Student: The target is a pyrimidine 5'-nucleotidase from the Terrabacteria group.

Target sequence: MIQHILFDLDNTLYPPSTGLMAAVDRRIARYFARELGLRLPEAEQLRADYCWQYSSCTTGVLRGARLDLDAFLTDVHAIPVEHHLLAPNPALAAMLKQLQLVKWIFTNAPAEYARRVLDALGVMGHFRGIFDIRFLGFVGKPEPAAYERVLAAIGARGEECAMVEDSVANLAPAAALGMTTVLVTAGGGVPEPWVDVTASDLSELPAVLNSVVRTQTPLALDRVGTST

Starting minibinder: MTEEEREELEEVLRRAERVLKFVSPDDKDTVEALEIIRDMARKALESGSDEDYERFRILYAINMKFVESGGSKKYLNKIREFARQ

The two are predicted to dock like this:
């Protein structure tokens, strides 16, 4: 039975059309230009190539870049405009209230940034906690260890959790641990076999989860009179 | 080999080389996947053959599954096996 739901933050709780992640991406390119001694067009090309080989730029930096990760994450998320790019979202708040599950944030971003985003959306109070990149020890999604650390902190099995993501790559380790996987396709992800359900936006989430939970209703083993 | 196919090979070669220049050597799986794709793209460019281009296309597709799976060993092993053929 699902008792916990883990939400990705960026491009999941808000759509890419807000421009917030585009602003983060521009800061990533400027960070590369400064720290690697590149001209800005070259730095942007490197950023795009990391996205190409790592499924996201942040994943590429966390896993494969030779940078000071704490300095990098602090700089690129120091975007003072999230309140100008985001607005309170009462429909999101109402949807979250419908979910009678313990709700968590599971993000490769720093918690300070995550709190500002959640505050700007008006949904901070719906979440029990934030598992951020520092809690994860800079070993983020899609590394299996990140998911294991989160499950241990919750005190739950994978089968007791759903995970909501815009990234197909970030759902693969969740599925491997038995989590129910939900892809939010507004983020542009294309489903793979390890995606249990898709939602075009978060308003569909209660209905989508009800369809999966109903198919997972446990059998009453004490009442099954097996002839074997 | 068409001009579009050659341009594709050159682009993938450039992308692989750019990431390899900056990637941490500790990310051994990504380094290996990129070296294999780089080498296949280079071989196809040098030979100009339709056979090498088709092998590159298959390898590229497996690499995209490697990326989409979050870097799974399953797809890394498929990259390795295909490259040995």
């Amino acid at each position: 039975m699902i008792q916990h739901i883990l939400f990705d933050l960026d491009n999941t709780l808000y759509p890419p059309s807000t421009g917030l992640m585009a602003a983060v991406d521009r800061r990533i390119a400027r960070y590369f230009a400064r720290e690697l001694g590149l001209r800005l067009p070259e730095a942007e090309q490197l950023r795009a190539d990391y996205c190409w080989q790592y499924s996201s730029c942040t994943t590429g930096v966390l896993r494969g870049a030779r940078l000071d990760l704490d300095a990098f994450l602090t700089d690129v998320h120091a975007i003072p405009v999230e309140h100008h790019l985001l607005a309170p979202n009462p429909a999101l708040a109402a949807m979250l209230k419908q979910l009678q599950l313990v709700k968590w944030i599971f993000t490769n971003a720093p918690a300070e940034y995550a709190r500002r985003v959640l505050d700007a959306l008006g949904v901070m109070g719906h979440f029990r906690g934030i598992f951020d990149i520092r809690f994860l020890g800079f070993v983020g999604k899609p590394e299996p260890a990140a998911y294991e650390r989160v499950l241990a902190a919750i005190g739950a099995r994978g089968e007791e959790c759903a995970m909501v993501e815009d990234s197909v790559a970030n759902l693969a380790p969740a599925a491997a641990l038995g989590m129910t996987t939900v892809l939010v396709t507004a983020g542009g992800g294309v489903p793979e076999p390890w995606v249990d359900v898709t939602a075009s936006d978060l308003s569909e989430l209660p209905a989508v989860l009800n369809s999966v939970v109903r198919t997972q209703t446990p059998l009453a083993l004490d009442r099954v009179g097996t002839s074997t | 080999m068409t001009e579009e196919e050659r341009e594709e090979l050159e682009e993938v070669l450039r992308r692989a080389e750019r990431v390899l220049k900056f990637v941490s050597p500790d990310d051994k799986d990504t380094v290996e996947a990129l070296e294999i794709i780089r080498d296949m793209a280079r071989k196809a460019l040098e030979s100009g053959s339709d056979e090498d281009y088709e092998r590159f296309r298959i390898l590229y597709a497996i690499n995209m599954k490697f990326v989409e799976s979050g870097g799974s060993k399953k797809y890394l092993n498929k990259i390795r096996e295909f490259a040995r053929q």

Tutor: Every structure and binding outcome here is computed, and none has been tested experimentally.

Student: Which better describes the E11Q, D27L, T30V variant, a stronger binder or a weaker one? The binder's Glu11 grazes the target's Gln45, Asp27 hydrogen-bonds to Tyr54 and touches Arg63, and Thr30 rests against Tyr54.

Tutor: A much weaker one, by prediction, with no reliable docking. Leucine cannot make Asp27's hydrogen bond, which may matter, but three edits share the blame.

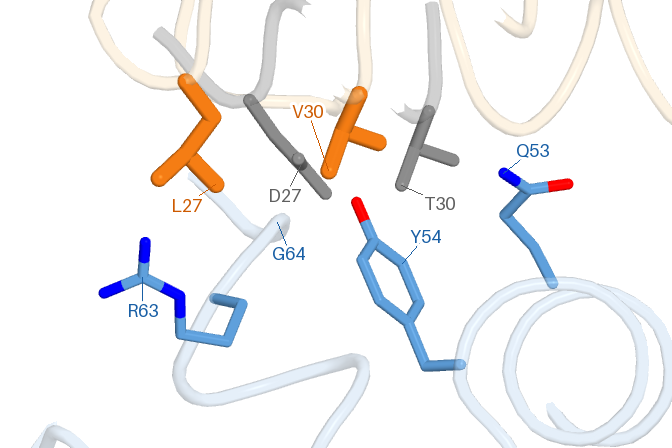
D27L and T30V near the target's Tyr54 and Arg63, with old side chains gray, new ones orange and target residues blue. Here and below, any dashes link polar atoms that lie close in one sampled model; some don't hold up in repeat predictions, and the text doesn't count them.

Student: What happens to binding with P25Y and M64R? Pro25 touches the target's Arg66, and Met64 lies against Trp52.

Tutor: Predicted binding increases, making this the parent. Tyr25 only brushes Arg66. Arg64 keeps the Trp52 contact and hydrogen-bonds to its backbone and to Gln53, while the binder's Asn63 loses its Gln53 bond. Arginine's long stem and polar tip probably suit this spot, though neither edit is tested alone.

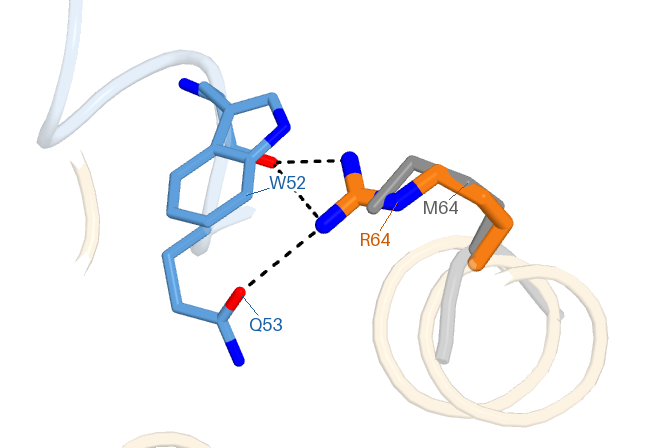
M64R beside the target's Trp52 and Gln53.

Student: Do R15N, F66Y and V67E make the binder stick better? Arg15 salt-bridges to the target's Asp49, bonds to Ala48's backbone and touches Trp52. Phe66 skims Gln53, and Val67 sits against Gln53 and Tyr54.

Tutor: No, predicted binding is far worse, with no dependable pose. Asparagine cannot replace the salt bridge, and burying glutamate at 67 could also be costly.

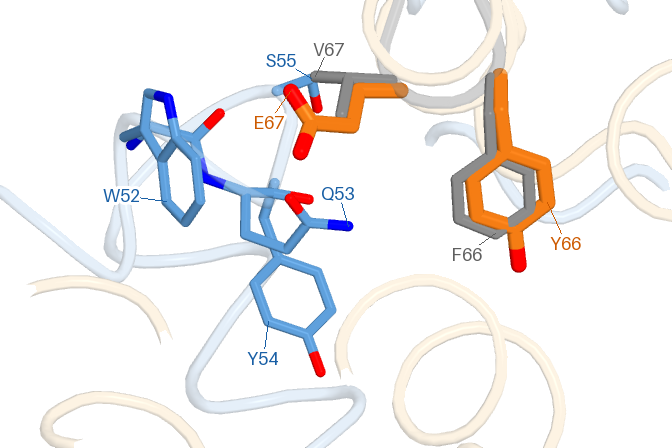
V67E and F66Y laid onto the parent's pose, near the target's Gln53 and Tyr54.

Student: Which way do F22Y and D27V shift affinity? Phe22 nestles against the target's Leu36, Leu38 and Leu46, while Asp27 contacts Tyr54 and Arg63.

Tutor: Downward; predicted affinity drops sharply. Tyr22 loses Leu38 but gains a hydrogen bond from its backbone to Tyr50. Val27 touches only Arg63, so the lost Tyr54 bond is again a suspect.

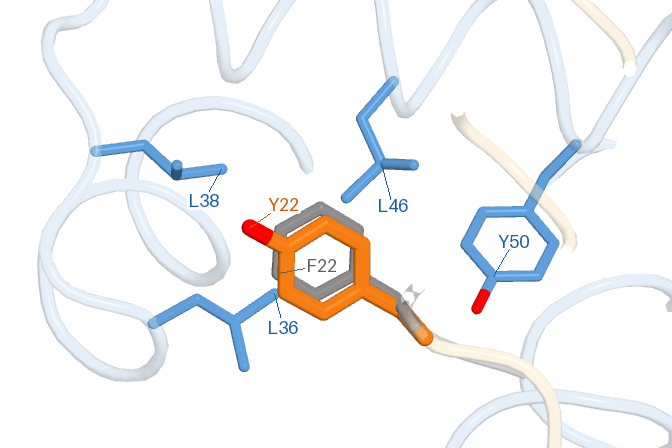
F22Y among the target's Leu36, Leu38, Leu46 and Tyr50.

Student: Would R18K and V23P be an upgrade? Arg18 lies along the target's Gln45 and Leu46 and pairs with Asp49; Val23 touches Gly64.

Tutor: No, a large predicted downgrade, without a convincing complex. Lysine keeps the charge but has less reach, and proline may distort the loop.

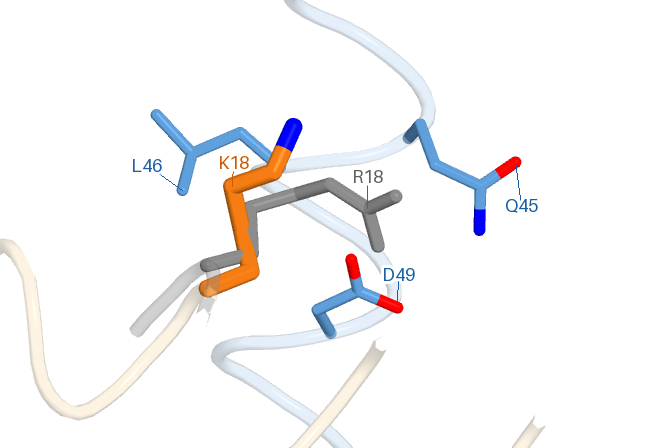
R18K by the target's Gln45, Leu46 and Asp49.

Student: Is the V12A, F22T, L34F variant stronger or weaker? Val12 touches the target's Trp52, Phe22 the three leucines, and Leu34 both Trp52 and Gln53.

Tutor: Far weaker in the prediction, with no settled placement. Alanine and threonine probably leave hydrophobic surface uncovered, while phenylalanine may crowd Trp52.

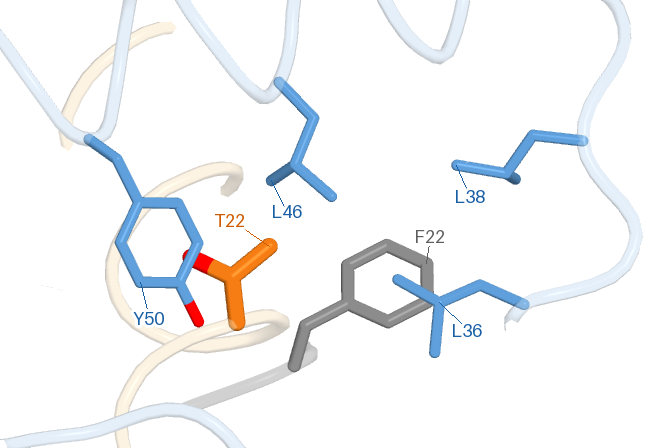
F22T laid onto the parent's pose, by the target's Leu36, Leu38 and Leu46.

Student: What happens with R15Y, V19A and F22L? Arg15 pairs with the target's Asp49, Val19 sits against Asp49 and Tyr50, and Phe22 covers the leucines.

Tutor: Predicted binding decreases greatly, and the docking becomes uncertain. Losing a charge pair while shrinking two hydrophobic side chains plausibly undermines the first helix's hold.

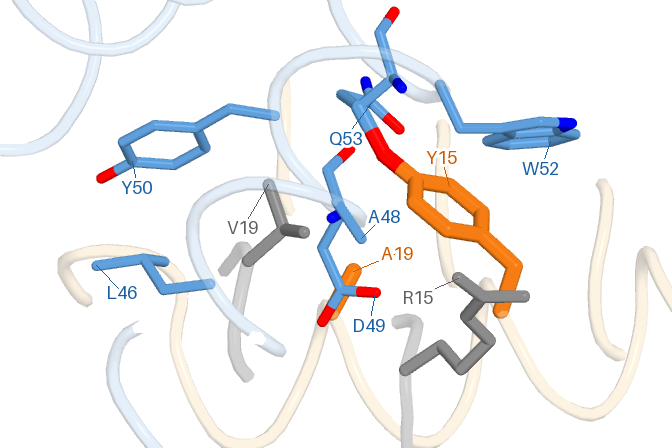
R15Y and V19A near the target's Asp49, Tyr50 and Trp52.

Student: Do F22Y, V23I and E68K help it stick? Phe22 meets the target's leucines, Val23 touches Gly64, and Glu68 sits near the similarly charged Glu192.

Tutor: Yes, predicted binding improves, and this becomes the parent. Tyr22 keeps all three leucines and adds the backbone bond to Tyr50. Ile23 also reaches Tyr54. Lys68 salt-bridges to Glu192, touches Trp194 and bonds backbone to backbone with Ala169. Turning repulsion into attraction probably helps, though the credit is shared. F22Y is evidently tolerable here, which points toward D27V in the earlier pairing.

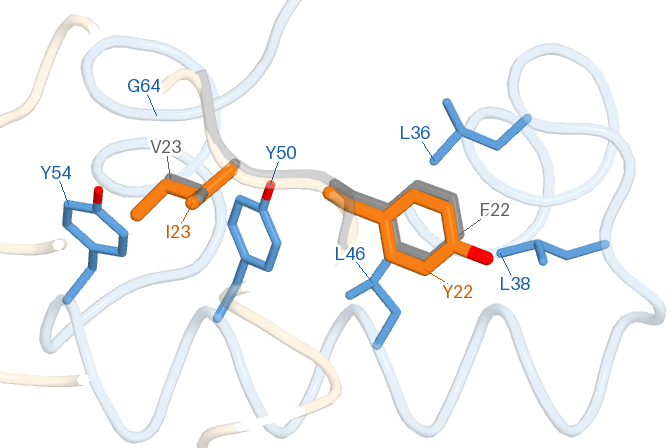
F22Y and V23I near the target's Leu36, Leu38, Leu46, Tyr54 and Gly64.

Student: Which way do D27G and R64Q move affinity? Asp27 bonds to the target's Tyr54, and Arg64 to Gln53 and Trp52's backbone.

Tutor: Steeply downward, by prediction. Neither new residue holds a lasting target contact, although the binder's Asn63 regains its Gln53 bond. Glycine has no side chain to offer, and glutamine is probably too short.

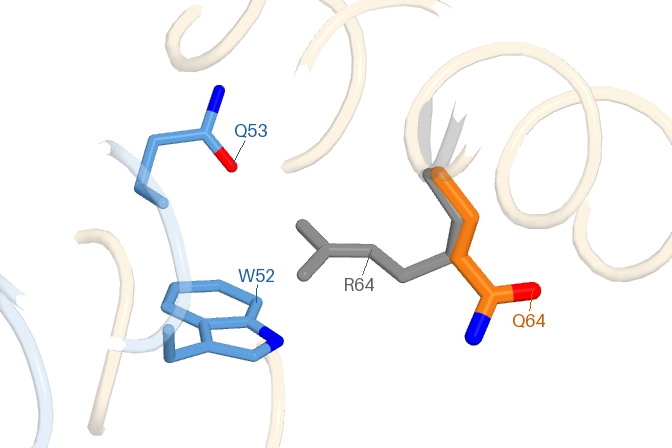
R64Q beside the target's Trp52 and Gln53.

Student: Would Y22M, D27I and K68L be an upgrade? Tyr22 covers the target's leucines, Asp27 bonds to Tyr54, and Lys68 pairs with Glu192.

Tutor: No, a major predicted downgrade, with no trustworthy pose. These hydrophobic replacements give up a ring, a hydrogen-bonding group and a charge; any could matter.

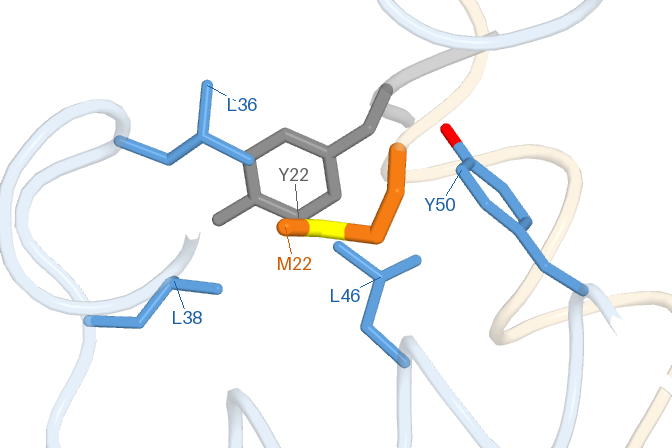
Y22M among the target's Leu36, Leu38 and Leu46.

Student: Is the R18Y, Y22R, R64G variant stronger or weaker? Arg18 pairs with the target's Asp49, Tyr22 meets the leucines, and Arg64 holds Trp52 and Gln53.

Tutor: Much weaker, as modelled, and not reliably docked. Both original arginines' interactions are forfeited, and a charge among leucines is likely unfavorable.

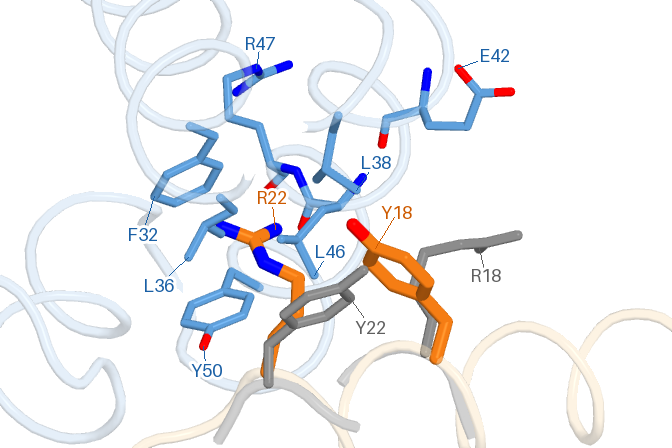
Y22R and R18Y laid onto the parent's pose, near the target's Leu36, Leu38 and Leu46.

Student: What happens with N63F and K68R? Asn63 grazes the target's Gln53, while Lys68 contacts Ala169, Glu192 and Trp194.

Tutor: Predicted binding decreases. Phe63 settles against Trp52 and Gln53. Arg68 keeps the salt bridge and Ala169 bond and adds Val168 and Val190's backbone, but loses Trp194. The binder's Tyr60 and Arg64 stop packing against Trp52, and Asp27 against Tyr54. Phenylalanine may displace its neighbors, so new contacts need not mean a better fit.

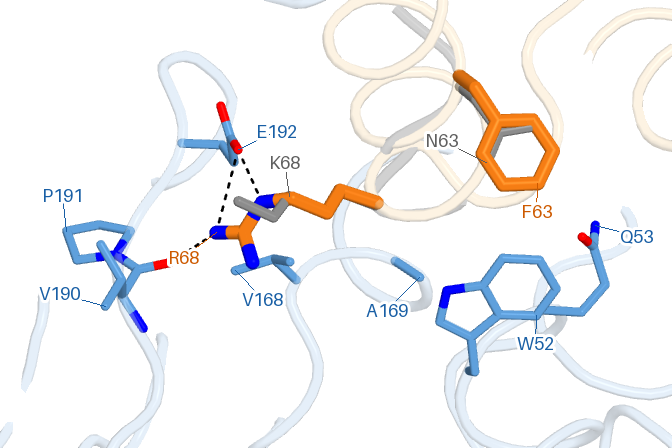
K68R and N63F with the target's Trp52, Gln53, Val190 and Glu192.

Student: Do A16E and V67S make it stick better? Ala16 just reaches the target's Trp52, and Val67 rests on Gln53 and Ser55.

Tutor: No, predicted binding is far worse, without a credible pose. Glutamate may fit poorly near Trp52, and serine offers less nonpolar surface than valine.

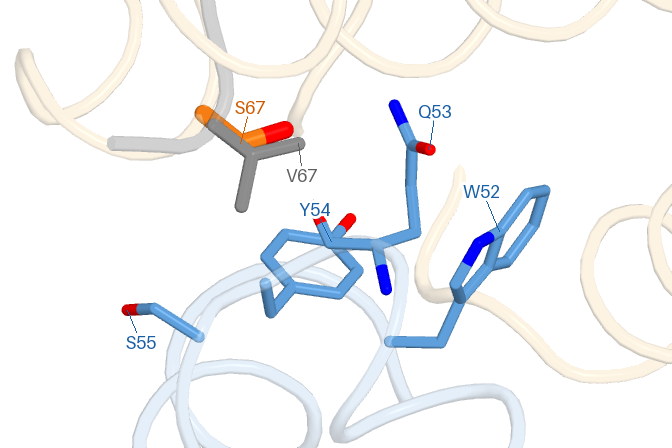
V67S laid onto the parent's pose, near the target's Gln53 and Ser55.

Student: Which way do Y22W, I23H and T30L shift affinity? Tyr22 meets the target's leucines, Ile23 touches Tyr54 and Gly64, and Thr30 touches Gln53 and Tyr54.

Tutor: Downward; predicted affinity falls a long way. Trp22 loses Leu38 and the Tyr50 bond. His23 bonds to Tyr54 and, through its backbone, to Arg66, while Leu30 trades Gln53 for the target's Arg63. Asp27 loses Tyr54 and approaches the negative Glu143, suggesting that the bulkier residues disturb the loop.

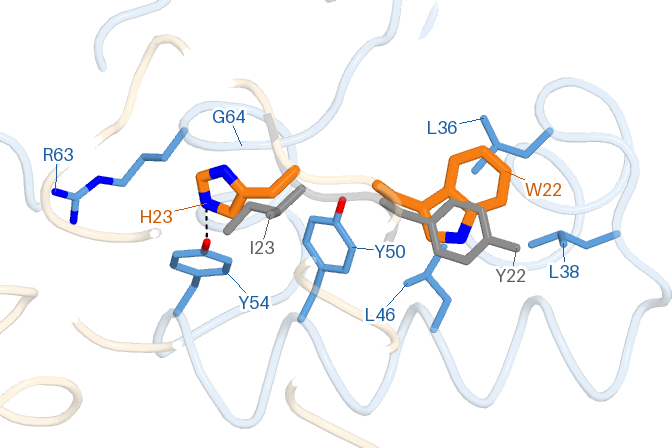
Y22W and I23H near the target's Leu36, Leu46, Tyr54 and Gly64.

Student: Would Y22R and K68Y be an upgrade? Tyr22 lies against the target's leucines, and Lys68 contacts Ala169, Glu192 and Trp194.

Tutor: No, a large predicted downgrade. Arg22 loses Leu38 and the Tyr50 bond, and Tyr68 retains only the backbone bond to Ala169. The binder's Arg64 also releases Gln53. Charge has probably moved from where it helps to where it hinders.

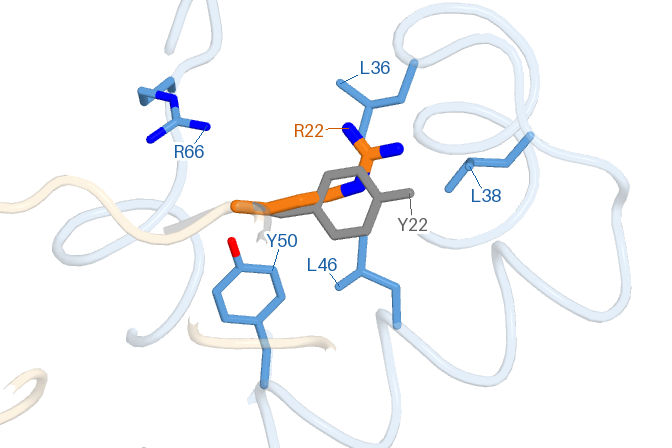
Y22R by the target's Leu36, Leu38 and Leu46.

Student: Which design is best overall?

Tutor: The one carrying P25Y, M64R, F22Y, V23I and E68K. It is predicted to bind far better than the start, with a confidently modelled interface.

Final sequence: MTEEEREELEEVLRRAERVLKYISYDDKDTVEALEIIRDMARKALESGSDEDYERFRILYAINRKFVKSGGSKKYLNKIREFARQ

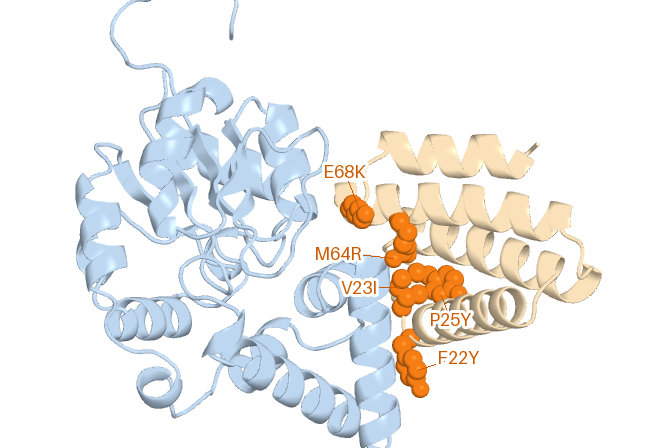
The final complex, with the target pale blue, the binder pale orange and changed side chains as orange spheres.

Student: What does this target want from a binder?

Tutor: The predictions favor arginines at binder positions 15 and 18 for the target's Asp49, and tyrosine or phenylalanine at 22 for its leucine patch. They favor isoleucine at 23 and aspartate at 27 beside Tyr54, arginine at 64 for Trp52 and Gln53, and lysine at 68 alongside Lys65 for Glu192. Compact hydrophobic residues at 12, 19, 34 and 67, together with Tyr60, cover the target's stretch from Asp49 to Ser55.

They disfavor losing Asp27's hydrogen bond or those salt bridges, putting small, charged or oversized residues at 22, making 67 polar, and adding bulk at 63. Because every variant combines edits, each single-position preference remains an inference.